# Reading a Binder Interface on the Endoribonuclease YbeY

The surface that the binder covers mixes greasy and charged ground. The target's strands offer Phe6, Ile34, Phe60 and Phe72, with Glu4 and Glu70 among them. A helix adds Lys40, Leu44, Tyr48 and Arg49, a second helix adds His99 and His103, and loops bring Asp56, Asp63, Gln64 and Tyr67. The target is the endoribonuclease YbeY from the Terrabacteria group, and the binder is a 90-residue miniprotein.

Target sequence: MSMEIFNETKSDISSYEKLLKEVFAFNKESFSIILTTNKKIKDLNKSYRKVNKVTDVLSFNSDQEDYLGEVFIALKRAFRQAKAYRHSKKREVAFLAVHGYLHLKGYHHDTKEAEEEMLKKQEEILKKVNLKRGI

Starting binder sequence: MKIRLPFGFTLEIKYKDKDTLEVTIIYNSKSKKRKVQTSGGDKDKDGVVPPYKGPSKLVFIVPADTSLNEIKRIALEAINKLVEYYNHDR

Backbone model:
Amino acid sequence: MSMEIFNETKSDISSYEKLLKEVFAFNKESFSIILTTNKKIKDLNKSYRKVNKVTDVLSFNSDQEDYLGEVFIALKRAFRQAKAYRHSKKREVAFLAVHGYLHLKGYHHDTKEAEEEMLKKQEEILKKVNLKRGI
Amino acid sequence: MKIRLPFGFTLEIKYKDKDTLEVTIIYNSKSKKRKVQTSGGDKDKDGVVPPYKGPSKLVFIVPADTSLNEIKRIALEAINKLVEYYNHDR
Repeated sequence: MSMEIFNETKSDISSYEKLLKEVFAFNKESFSIILTTNKKIKDLNKSYRKVNKVTDVLSFNSDQEDYLGEVFIALKRAFRQAKAYRHSKKREVAFLAVHGYLHLKGYHHDTKEAEEEMLKKQEEILKKVNLKRGI
Repeated sequence: MKIRLPFGFTLEIKYKDKDTLEVTIIYNSKSKKRKVQTSGGDKDKDGVVPPYKGPSKLVFIVPADTSLNEIKRIALEAINKLVEYYNHDR
């Protein structure tokens, strides 16, 4: 497992750490996931994208050969989205983590075709976790 | 022991003596600029992080019984302060 998880929140994230290790069990490449606050991700968004708003996920690509980069997830924002979409909190966090990971891998949604390809890949990864639990 | 940190840093942990650990935070990124992307549907544009211009090395000492999670928390706090200080107003 080459994924490293960091917690910038005051919450216990043990169940999310376990979940994300399961979601990314297929992955051999090094990258980081940082579970963070709405305030921190808003500050990052303002500083580096010049958008003074909370967002759900930010991906920072790396130029290092053996490291993809890092994915910041605003944990409280993800919980609000889970409620709005009628998903579990865990499914929403996993969805955002996979989305950020795919950005680090070079996926994008600049065209409708690229967006559909990215979404298909996201669901493929998430289904593997559900099938594993079905056993 | 080495752990990758955000923003181009690496965390290294070794014993200084039987009772203490030496924790080193090292900047090793070669990037001049890094892309920043979001989930968003319609986004104005991708963001960019400029290269870090601060000290390349920070060393601190903690008790040998300090947990890995606590060391990671301290390290993450430290790099956040370094990046804030050197990447925004410097």

Structures and outcomes alike are computed, not measured: each effect comes from comparing how a structure-predicting model rates the interfaces. Each variant is built on the running best, and its substitutions are carried forward only if it is predicted to bind more strongly.

## 1. Strand 4 and the loop after it

What happens when p.Arg34Gln and p.Thr38Gly are made together? Binder Arg34, on strand 4, forms a salt bridge with target Glu70 and hydrogen-bonds to the backbone of Phe60 and Asn61. Thr38, in the next loop, lies against Arg49 and hydrogen-bonds to Thr55, the Val57 backbone and, through its own backbone, His103.

This variant is expected to be a stronger binder than the start, so both substitutions carry forward. Gln34 still hydrogen-bonds to Glu70 and the Asn61 backbone and now rests on Asn61, while Gly38 makes only light contacts. The contact changes, mostly losses, do not explain the gain.

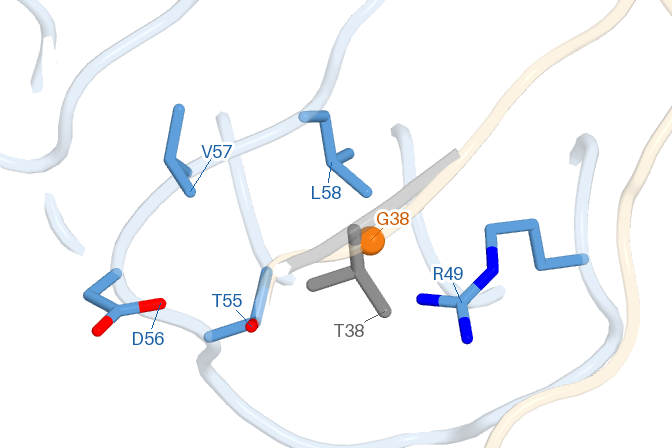
Close-up of p.Thr38Gly with target residues Arg49, Thr55, Asp56, Val57 and Leu58; the old side chain is gray, the new one orange and the target blue. Throughout, dashed lines are the polar contacts of just the one model drawn; a bond that most other predictions lack is treated as absent in the text.

## 2. Strand 4, its loop and the helix

How does the interface respond to p.Val36Glu, p.Gly38Ala and p.Lys72Leu? Val36, on strand 4, sits against target Arg49 and Phe60. Gly38 grazes its neighbors. Lys72, on the helix, pairs with Glu4, hydrogen-bonds to the Ile5 backbone and covers Phe6.

The variant is expected to be a much weaker binder than the running best. The pose shifts, and Gln37 pairs with target Asn61 instead of Ser59. Glu36 now meets Ser62, Ala38 touches Arg49 and Phe60, and Leu72 keeps only Phe6. A charged glutamate probably suits the greasy Phe60 poorly, but the three substitutions cannot be separated.

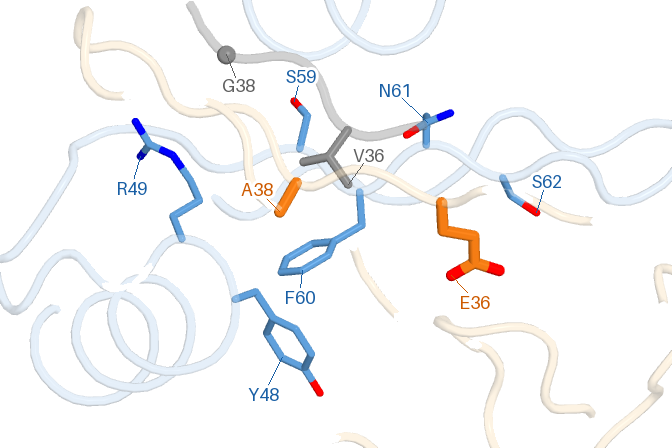
Close-up of p.Val36Glu and p.Gly38Ala, the old binder laid onto the new pose, with target residues Tyr48, Arg49, Ser59, Phe60, Asn61 and Ser62.

## 3. Strand 4 and the helix

Can p.Gln34Leu and p.Leu76Glu be accommodated? Gln34 holds Asn61 and Glu70 through hydrogen bonds. Leu76, on the helix, lies against target Phe6 and Glu8.

A much weaker binder is expected. Leu34 rests against Ser62 and Asp63 without any hydrogen bond, and Glu76 keeps its neighbors but brings a negative charge close to Glu8. Repulsion between those two acids likely contributes, though the pair leaves the blame shared.

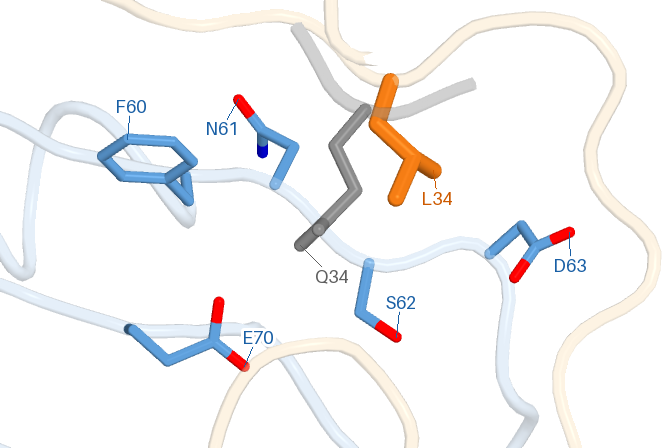
Close-up of p.Gln34Leu with target residues Phe60, Asn61, Ser62, Asp63 and Glu70.

## 4. Strand 1, strand 5 and the helix

What do p.Ile3Ala, p.Val48Phe and p.Leu76Tyr do in combination? Ile3, on strand 1, covers target Glu4. Val48, on strand 5, pairs backbone to backbone with the target's Tyr48. Leu76 touches Phe6 and Glu8.

Relative to the running best, this variant is expected to be a weaker binder. Tyr76 adds Ile34 and a hydrogen bond to Glu8, and Phe48 keeps its backbone pairing, but Ala3 has no steady contact and Pro6 loses Ile34 and Phe72. Alanine is perhaps simply too small to cover Glu4; the individual effects remain unresolved.

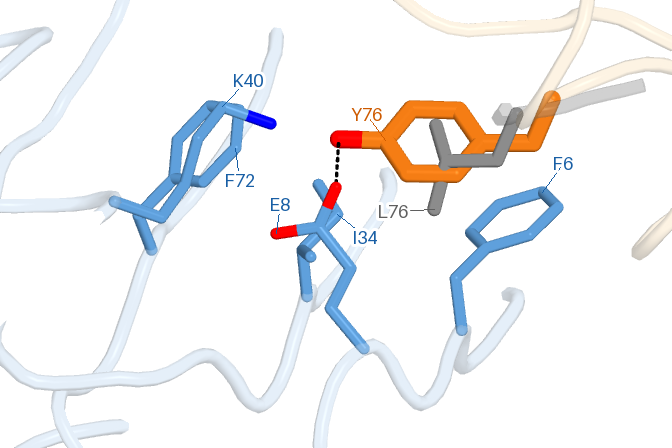
Close-up of p.Leu76Tyr with target residues Phe6, Glu8, Ile34, Lys40 and Phe72.

## 5. The loop after strand 1, and beyond

Does a larger ring at position 7 help when p.Phe7Trp arrives with p.Val36Ala and p.Lys45Glu? Phe7 sits against target Phe60 and Phe72, and its backbone hydrogen-bonds to Glu70. Val36 covers Arg49 and Phe60. Lys45, in a loop, hydrogen-bonds to Arg49 through its backbone.

The model expects a weaker binder. Trp7 keeps the old contacts and adds Leu44, and Ala36 still meets both neighbors, but Glu45 only grazes Arg49. Gln34 also loses its bond to the Asn61 backbone. One plausible cost is that alanine offers less greasy surface than valine to Phe60.

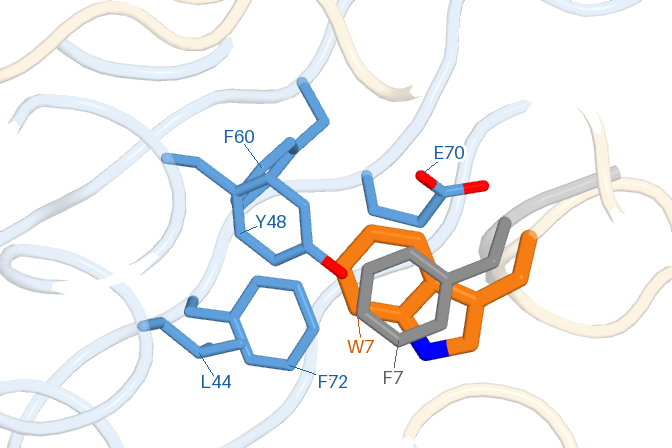
Close-up of p.Phe7Trp with target residues Leu44, Tyr48, Phe60, Glu70 and Phe72.

## 6. A glycine and a leucine

What follows from p.Gly8Leu with p.Leu76Val? Gly8, in the loop after strand 1, comes only lightly near target Gln64. Leu76 lies against Phe6 and Glu8.

Again a weaker binder than the running best is expected. Leu8 gains no more than light contact with Ser62 and Gln64, and Val76 keeps both neighbors. Elsewhere, Arg4 and Ser31 gain hydrogen bonds to Gln64, while Pro6 loses Phe72 and Gln34 loses the Asn61 backbone. Valine's smaller side chain may fill the space by Phe6 less well, but the contacts do not settle it.

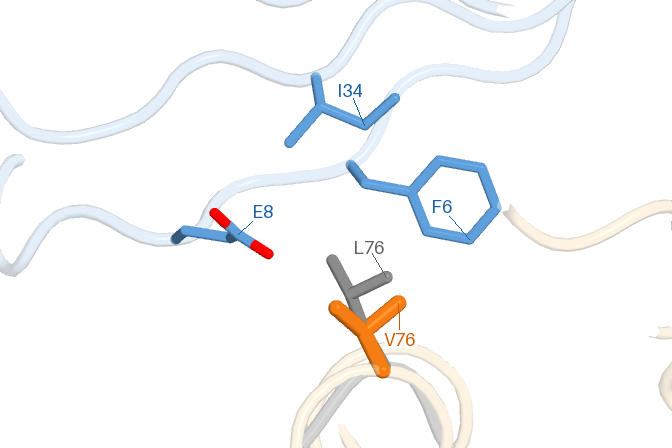
Close-up of p.Leu76Val with target residues Phe6, Glu8 and Ile34.

## 7. Two aromatic replacements

How does the design fare with p.Gln34His and p.Leu76Trp? Gln34 hydrogen-bonds to target Glu70 and the Asn61 backbone, and Leu76 covers Phe6 and Glu8.

This variant is expected to be a much weaker binder. Trp76 reaches Phe6, Glu8, Ile34 and Phe72 and hydrogen-bonds to Glu8, yet Pro6 loses Ile34 and Phe72. His34 makes only slight contact with Asn61, Ser62 and Glu70. The missing hydrogen bonds at position 34 are a likely part of the cost.

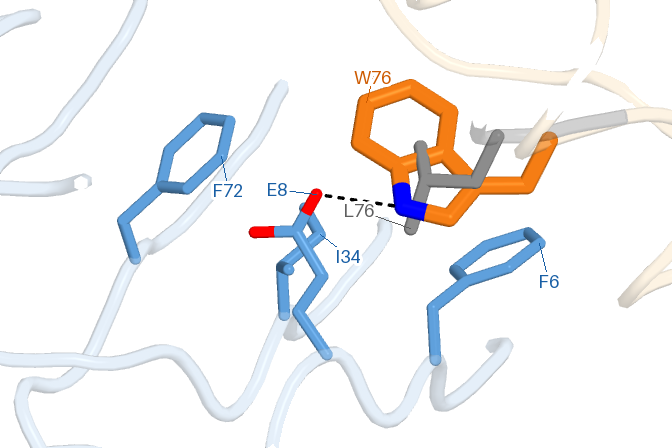
Close-up of p.Leu76Trp with target residues Phe6, Glu8, Ile34 and Phe72.

## 8. Strand 1 and the histidine side

What changes with p.Pro6Arg, p.Gly40Thr and p.Asp42Thr? Pro6, on strand 1, nestles against target Ile34, Glu70 and Phe72. Gly40 and Asp42, both in a loop, lightly approach His109.

Compared with the running best, a much weaker binder is expected. Thr40 does gain a hydrogen bond to Asp56 and contact with His99, and the backbone of Thr42 bonds to His109. Arg6 keeps Glu70 and Phe72 but leaves Ile34. A charged side chain probably fits this greasy patch badly, although three substitutions share the result.

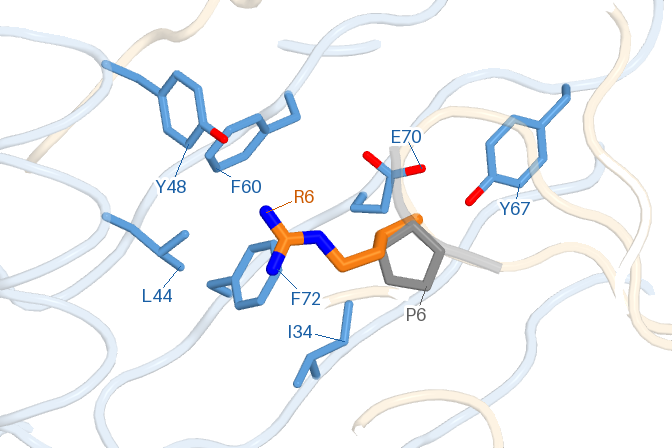
Close-up of p.Pro6Arg with target residues Ile34, Leu44, Tyr48, Phe60, Tyr67, Glu70 and Phe72.

## 9. One loop contact and two outlying sites

Is polarity needed at position 39, as tested by p.Ser39Met with p.Asn69His and p.Asn87Lys? Ser39, in a loop, hydrogen-bonds to target Asp56 and, through its backbone, His99. Asn69, on the helix, grazes Glu17, and Asn87, near the chain's end, grazes Tyr48.

The variant is expected to be neither a stronger nor a weaker binder, so the running best stands. Met39 swaps its hydrogen bonds for contact with Asp56, Val57, Phe95 and His99. Lys87 bonds to Ser47 and covers Tyr48, and His69 stays marginal. Greasy contact may offset the lost polar bonds.

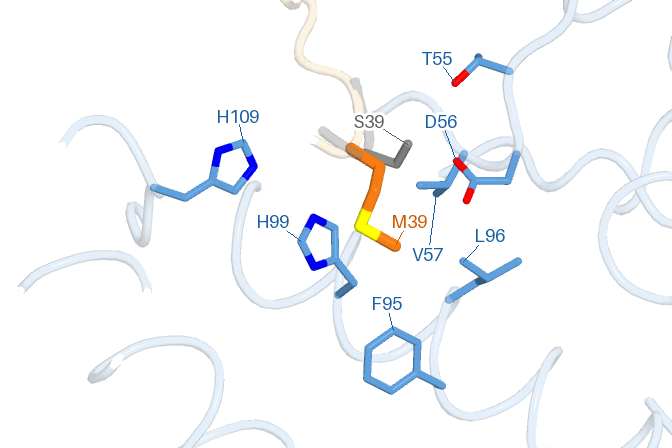
Close-up of p.Ser39Met with target residues Thr55, Asp56, Val57, Phe95, Leu96, His99 and His109.

## 10. Strand 1, strand 4 and the helix

What becomes of the edges with p.Arg4Asn, p.Gln37Ile and p.Arg73Tyr? Arg4, on strand 1, covers target Tyr67 and hydrogen-bonds to the Glu65 backbone. Gln37, on strand 4, pairs with the Ser59 backbone and both touches and hydrogen-bonds to His103. Arg73, on the helix, grazes Asn7.

Essentially no change in binding is expected. Asn4 keeps Tyr67 and bonds to Ser30 instead, Ile37 keeps the backbone pairing and its contact with His103, and Tyr73 stays marginal. The preserved pairing at position 37 probably softens the loss of its side-chain bond.

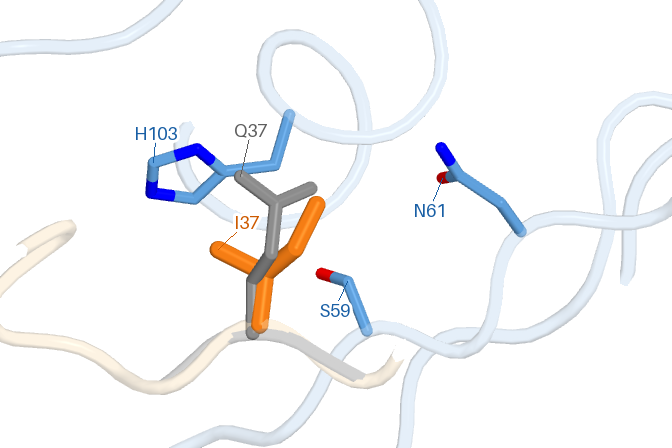
Close-up of p.Gln37Ile with target residues Ser59, Asn61 and His103.

## 11. Three contact positions

Can shorter or bulkier side chains serve in p.Ile3Phe, p.Gln34Asn and p.Pro50Ser? Ile3 covers target Glu4, Gln34 bonds to Glu70 and the Asn61 backbone, and Pro50, in the loop after strand 5, sits against Tyr48.

A much weaker binder than the running best is expected. Phe3 only skims Glu4, and Ser50 has no steady contact. Asn34 touches Asn61 and Ser62 and bonds to the Asp63 backbone, but no longer to Glu70. Asparagine's shorter side chain may explain that last loss; the share of each substitution is unknown.

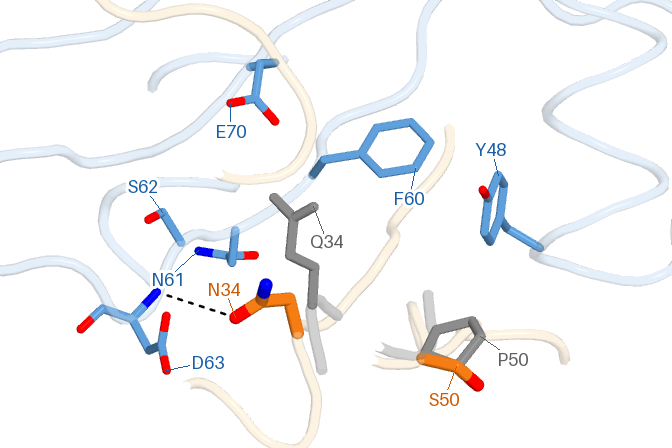
Close-up of p.Gln34Asn and p.Pro50Ser with target residues Tyr48, Phe60, Asn61, Ser62, Asp63 and Glu70.

## 12. Three loop positions

What do p.Ser31Met, p.Ser39Asp and p.Gly41Lys bring? Ser31 lightly meets target Asp63 and Gln64. Ser39 hydrogen-bonds to Asp56 and, through its backbone, His99. Gly41 comes near His109.

This variant is expected to be a stronger binder, and all three substitutions join the running best. Met31 now lies against Gln64, and Lys41 has no steady contact. Asp39 keeps its backbone bond to His99 but sits near Asp56, a like charge that should not help by itself. Met31's larger contact surface may contribute, but the contacts leave much of the gain unexplained.

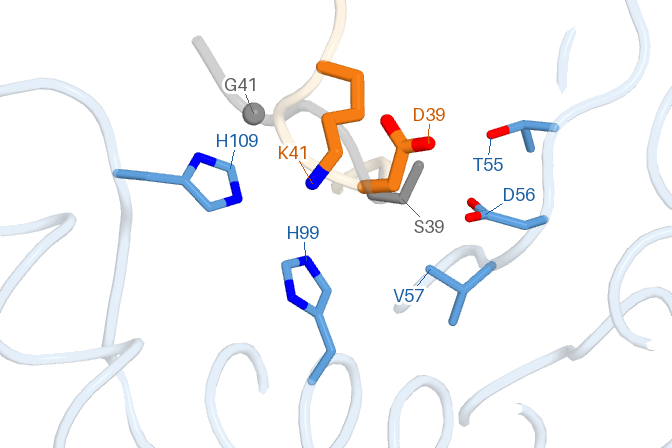
Close-up of p.Ser39Asp and p.Gly41Lys with target residues Thr55, Asp56, Val57, His99 and His109.

## 13. Strand 1 and strand 2

Does position 4 need a positive charge, given p.Arg4Tyr and p.Thr10Ser? In the running best, Arg4 covers target Tyr67, and Thr10, on strand 2, has no steady target contact.

No real difference in binding is expected. Tyr4 spreads over Ser30, Gln64, Asp66 and Tyr67, and Ser10 remains uninvolved. The broader aromatic contact plausibly makes up for the lost charge.

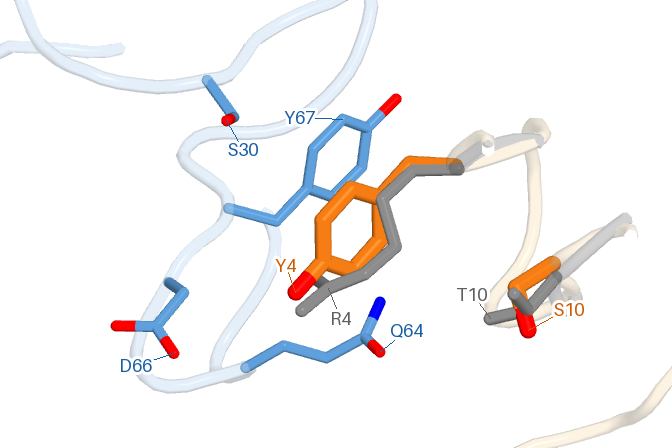
Close-up of p.Arg4Tyr and p.Thr10Ser with target residues Ser30, Gln64, Asp66 and Tyr67.

## 14. One more carbon on an acid

How much does length matter in p.Asp39Glu, made with p.Lys32Trp? Asp39 lies beside target Asp56, with its backbone bonded to His99. Lys32, in a loop, grazes Asp63.

The variant is expected to be a weaker binder. Glu39 meets Val57 and hydrogen-bonds to His99 through its side chain, still close to Asp56, while Trp32 finds no steady contact. Bonds from Asn28 to Gln64, Gln34 to the Asn61 backbone and Gln37 to His103 disappear. Losing a positive charge near Asp63 may matter, but neither substitution is isolated.

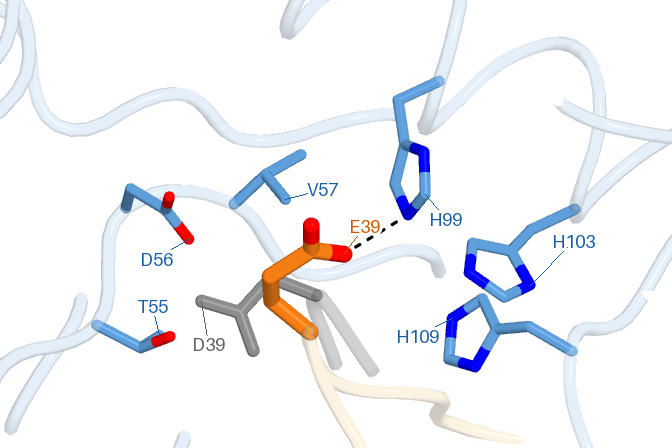
Close-up of p.Asp39Glu with target residues Thr55, Asp56, Val57, His99, His103 and His109.

## 15. A new acid beside arginine

Does a salt bridge to Arg49 pay off in p.Gly38Asp, made with p.Ile3Met and p.Gln37Thr? Gly38 bonds to target His103 through its backbone. Ile3 covers Glu4, and Gln37 pairs with Ser59 and hydrogen-bonds to His103.

Despite new contacts, a weaker binder than the running best is expected. Asp38 pairs with Arg49 and bonds to Thr55, but also nears Asp56. Met3 keeps Glu4, while Thr37 keeps its pairing and loses the side-chain bond to His103. Repulsion from Asp56 may offset some of the salt bridge's value.

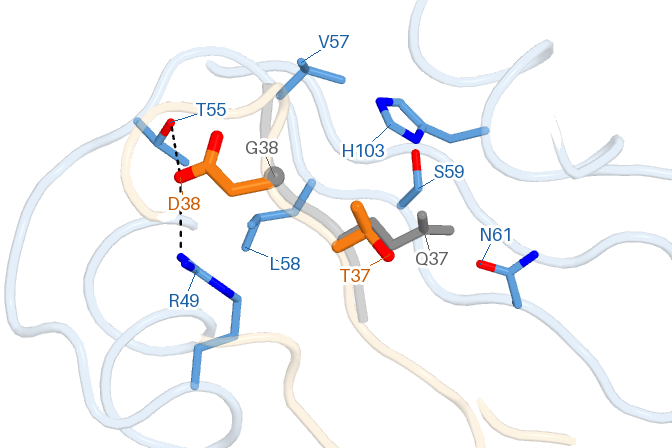
Close-up of p.Gly38Asp and p.Gln37Thr with target residues Arg49, Thr55, Val57, Leu58, Ser59, Asn61 and His103.

## 16. Strand 5 and the tail

Is there room to vary with p.Val48Ile and p.His88Lys? Binder Val48 pairs backbone to backbone with target Tyr48, and His88, in the tail, has no steady target contact.

Binding is expected to be about the same. Ile48 keeps the pairing, and Lys88 stays uninvolved. Valine and isoleucine are both greasy and similar in shape, which fits the flat result.

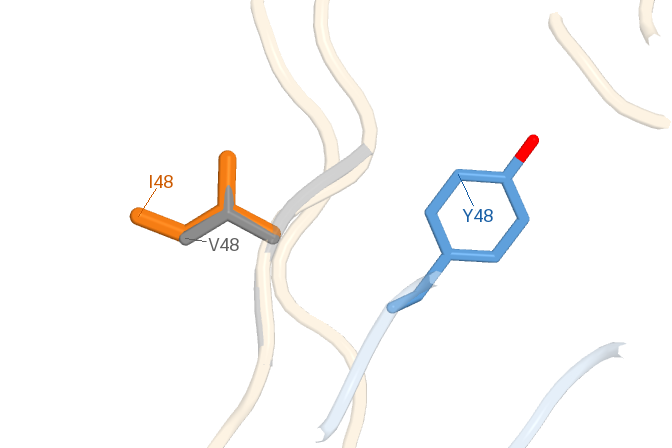
Close-up of p.Val48Ile with target residue Tyr48.

## 17. Charges on the loop and strand 4

What happens with p.Met31Asp, p.Gln34Lys and p.Lys57Glu? Met31 lies against target Gln64, Gln34 bonds to Glu70 and the Asn61 backbone, and Lys57, on strand 6, has no steady target contact.

A much weaker binder is expected. The backbone of Asp31 bonds to Asp63, but the contact with Gln64 is gone. Lys34 merely skims Asn61, Ser62 and Asp63, and Glu57 stays uninvolved. Losing Gln34's hydrogen bonds is a likely contributor.

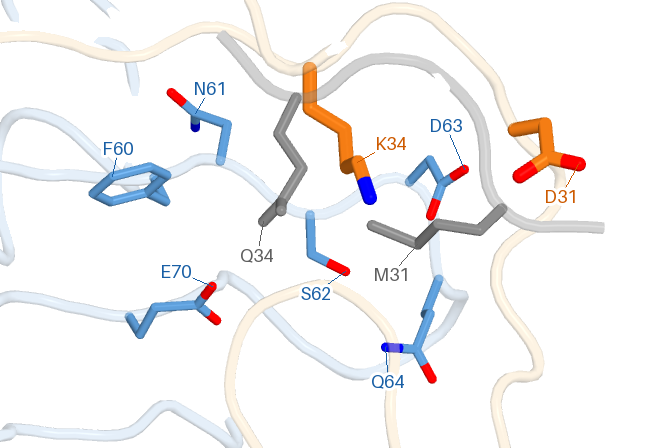
Close-up of p.Gln34Lys and p.Met31Asp with target residues Phe60, Asn61, Ser62, Asp63, Gln64 and Glu70.

## The best design and what this target wants

The overall best is the variant from section 12. It carries p.Ser31Met, p.Arg34Gln, p.Thr38Gly, p.Ser39Asp and p.Gly41Lys, and is expected to be a much stronger binder than the start.

Final binder sequence: MKIRLPFGFTLEIKYKDKDTLEVTIIYNSKMKKQKVQGDGKDKDKDGVVPPYKGPSKLVFIVPADTSLNEIKRIALEAINKLVEYYNHDR

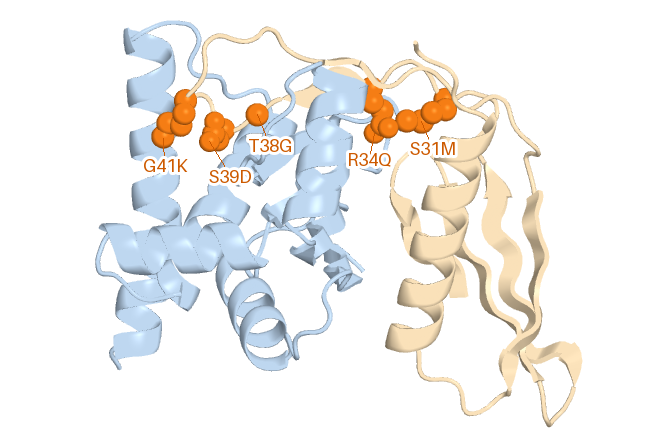
The whole final complex, target pale blue and binder pale orange, with the side chains that differ from the start as orange spheres.

The predictions favor a greasy core framed by well-placed polar contacts. At position 34, glutamine reaches both Asn61 and Glu70; leucine, histidine, asparagine and lysine all appear in much weaker variants, though never alone. Position 76 favors leucine against Phe6 and Glu8, since larger, smaller and acidic replacements all sit in weaker combinations. Pro6, Phe7 and Val36 cover the greasy patch, where a charge looks risky. Ile3 and Lys72 serve Glu4, the latter through opposite charge.

Other positions are more forgiving. Position 4 accepts asparagine or tyrosine, position 37 accepts isoleucine, and position 48 accepts isoleucine while its backbone pairing holds. In the loops, Met31, Gly38 and Asp39 belong to the best design, but their separate contributions are unknown. The predictions advise against an acid near Glu8, yet Asp39 beside Asp56 shows that a like charge nearby need not rule out a favorable whole. New contacts alone are also a poor guide: several weaker variants gain them while losing others elsewhere.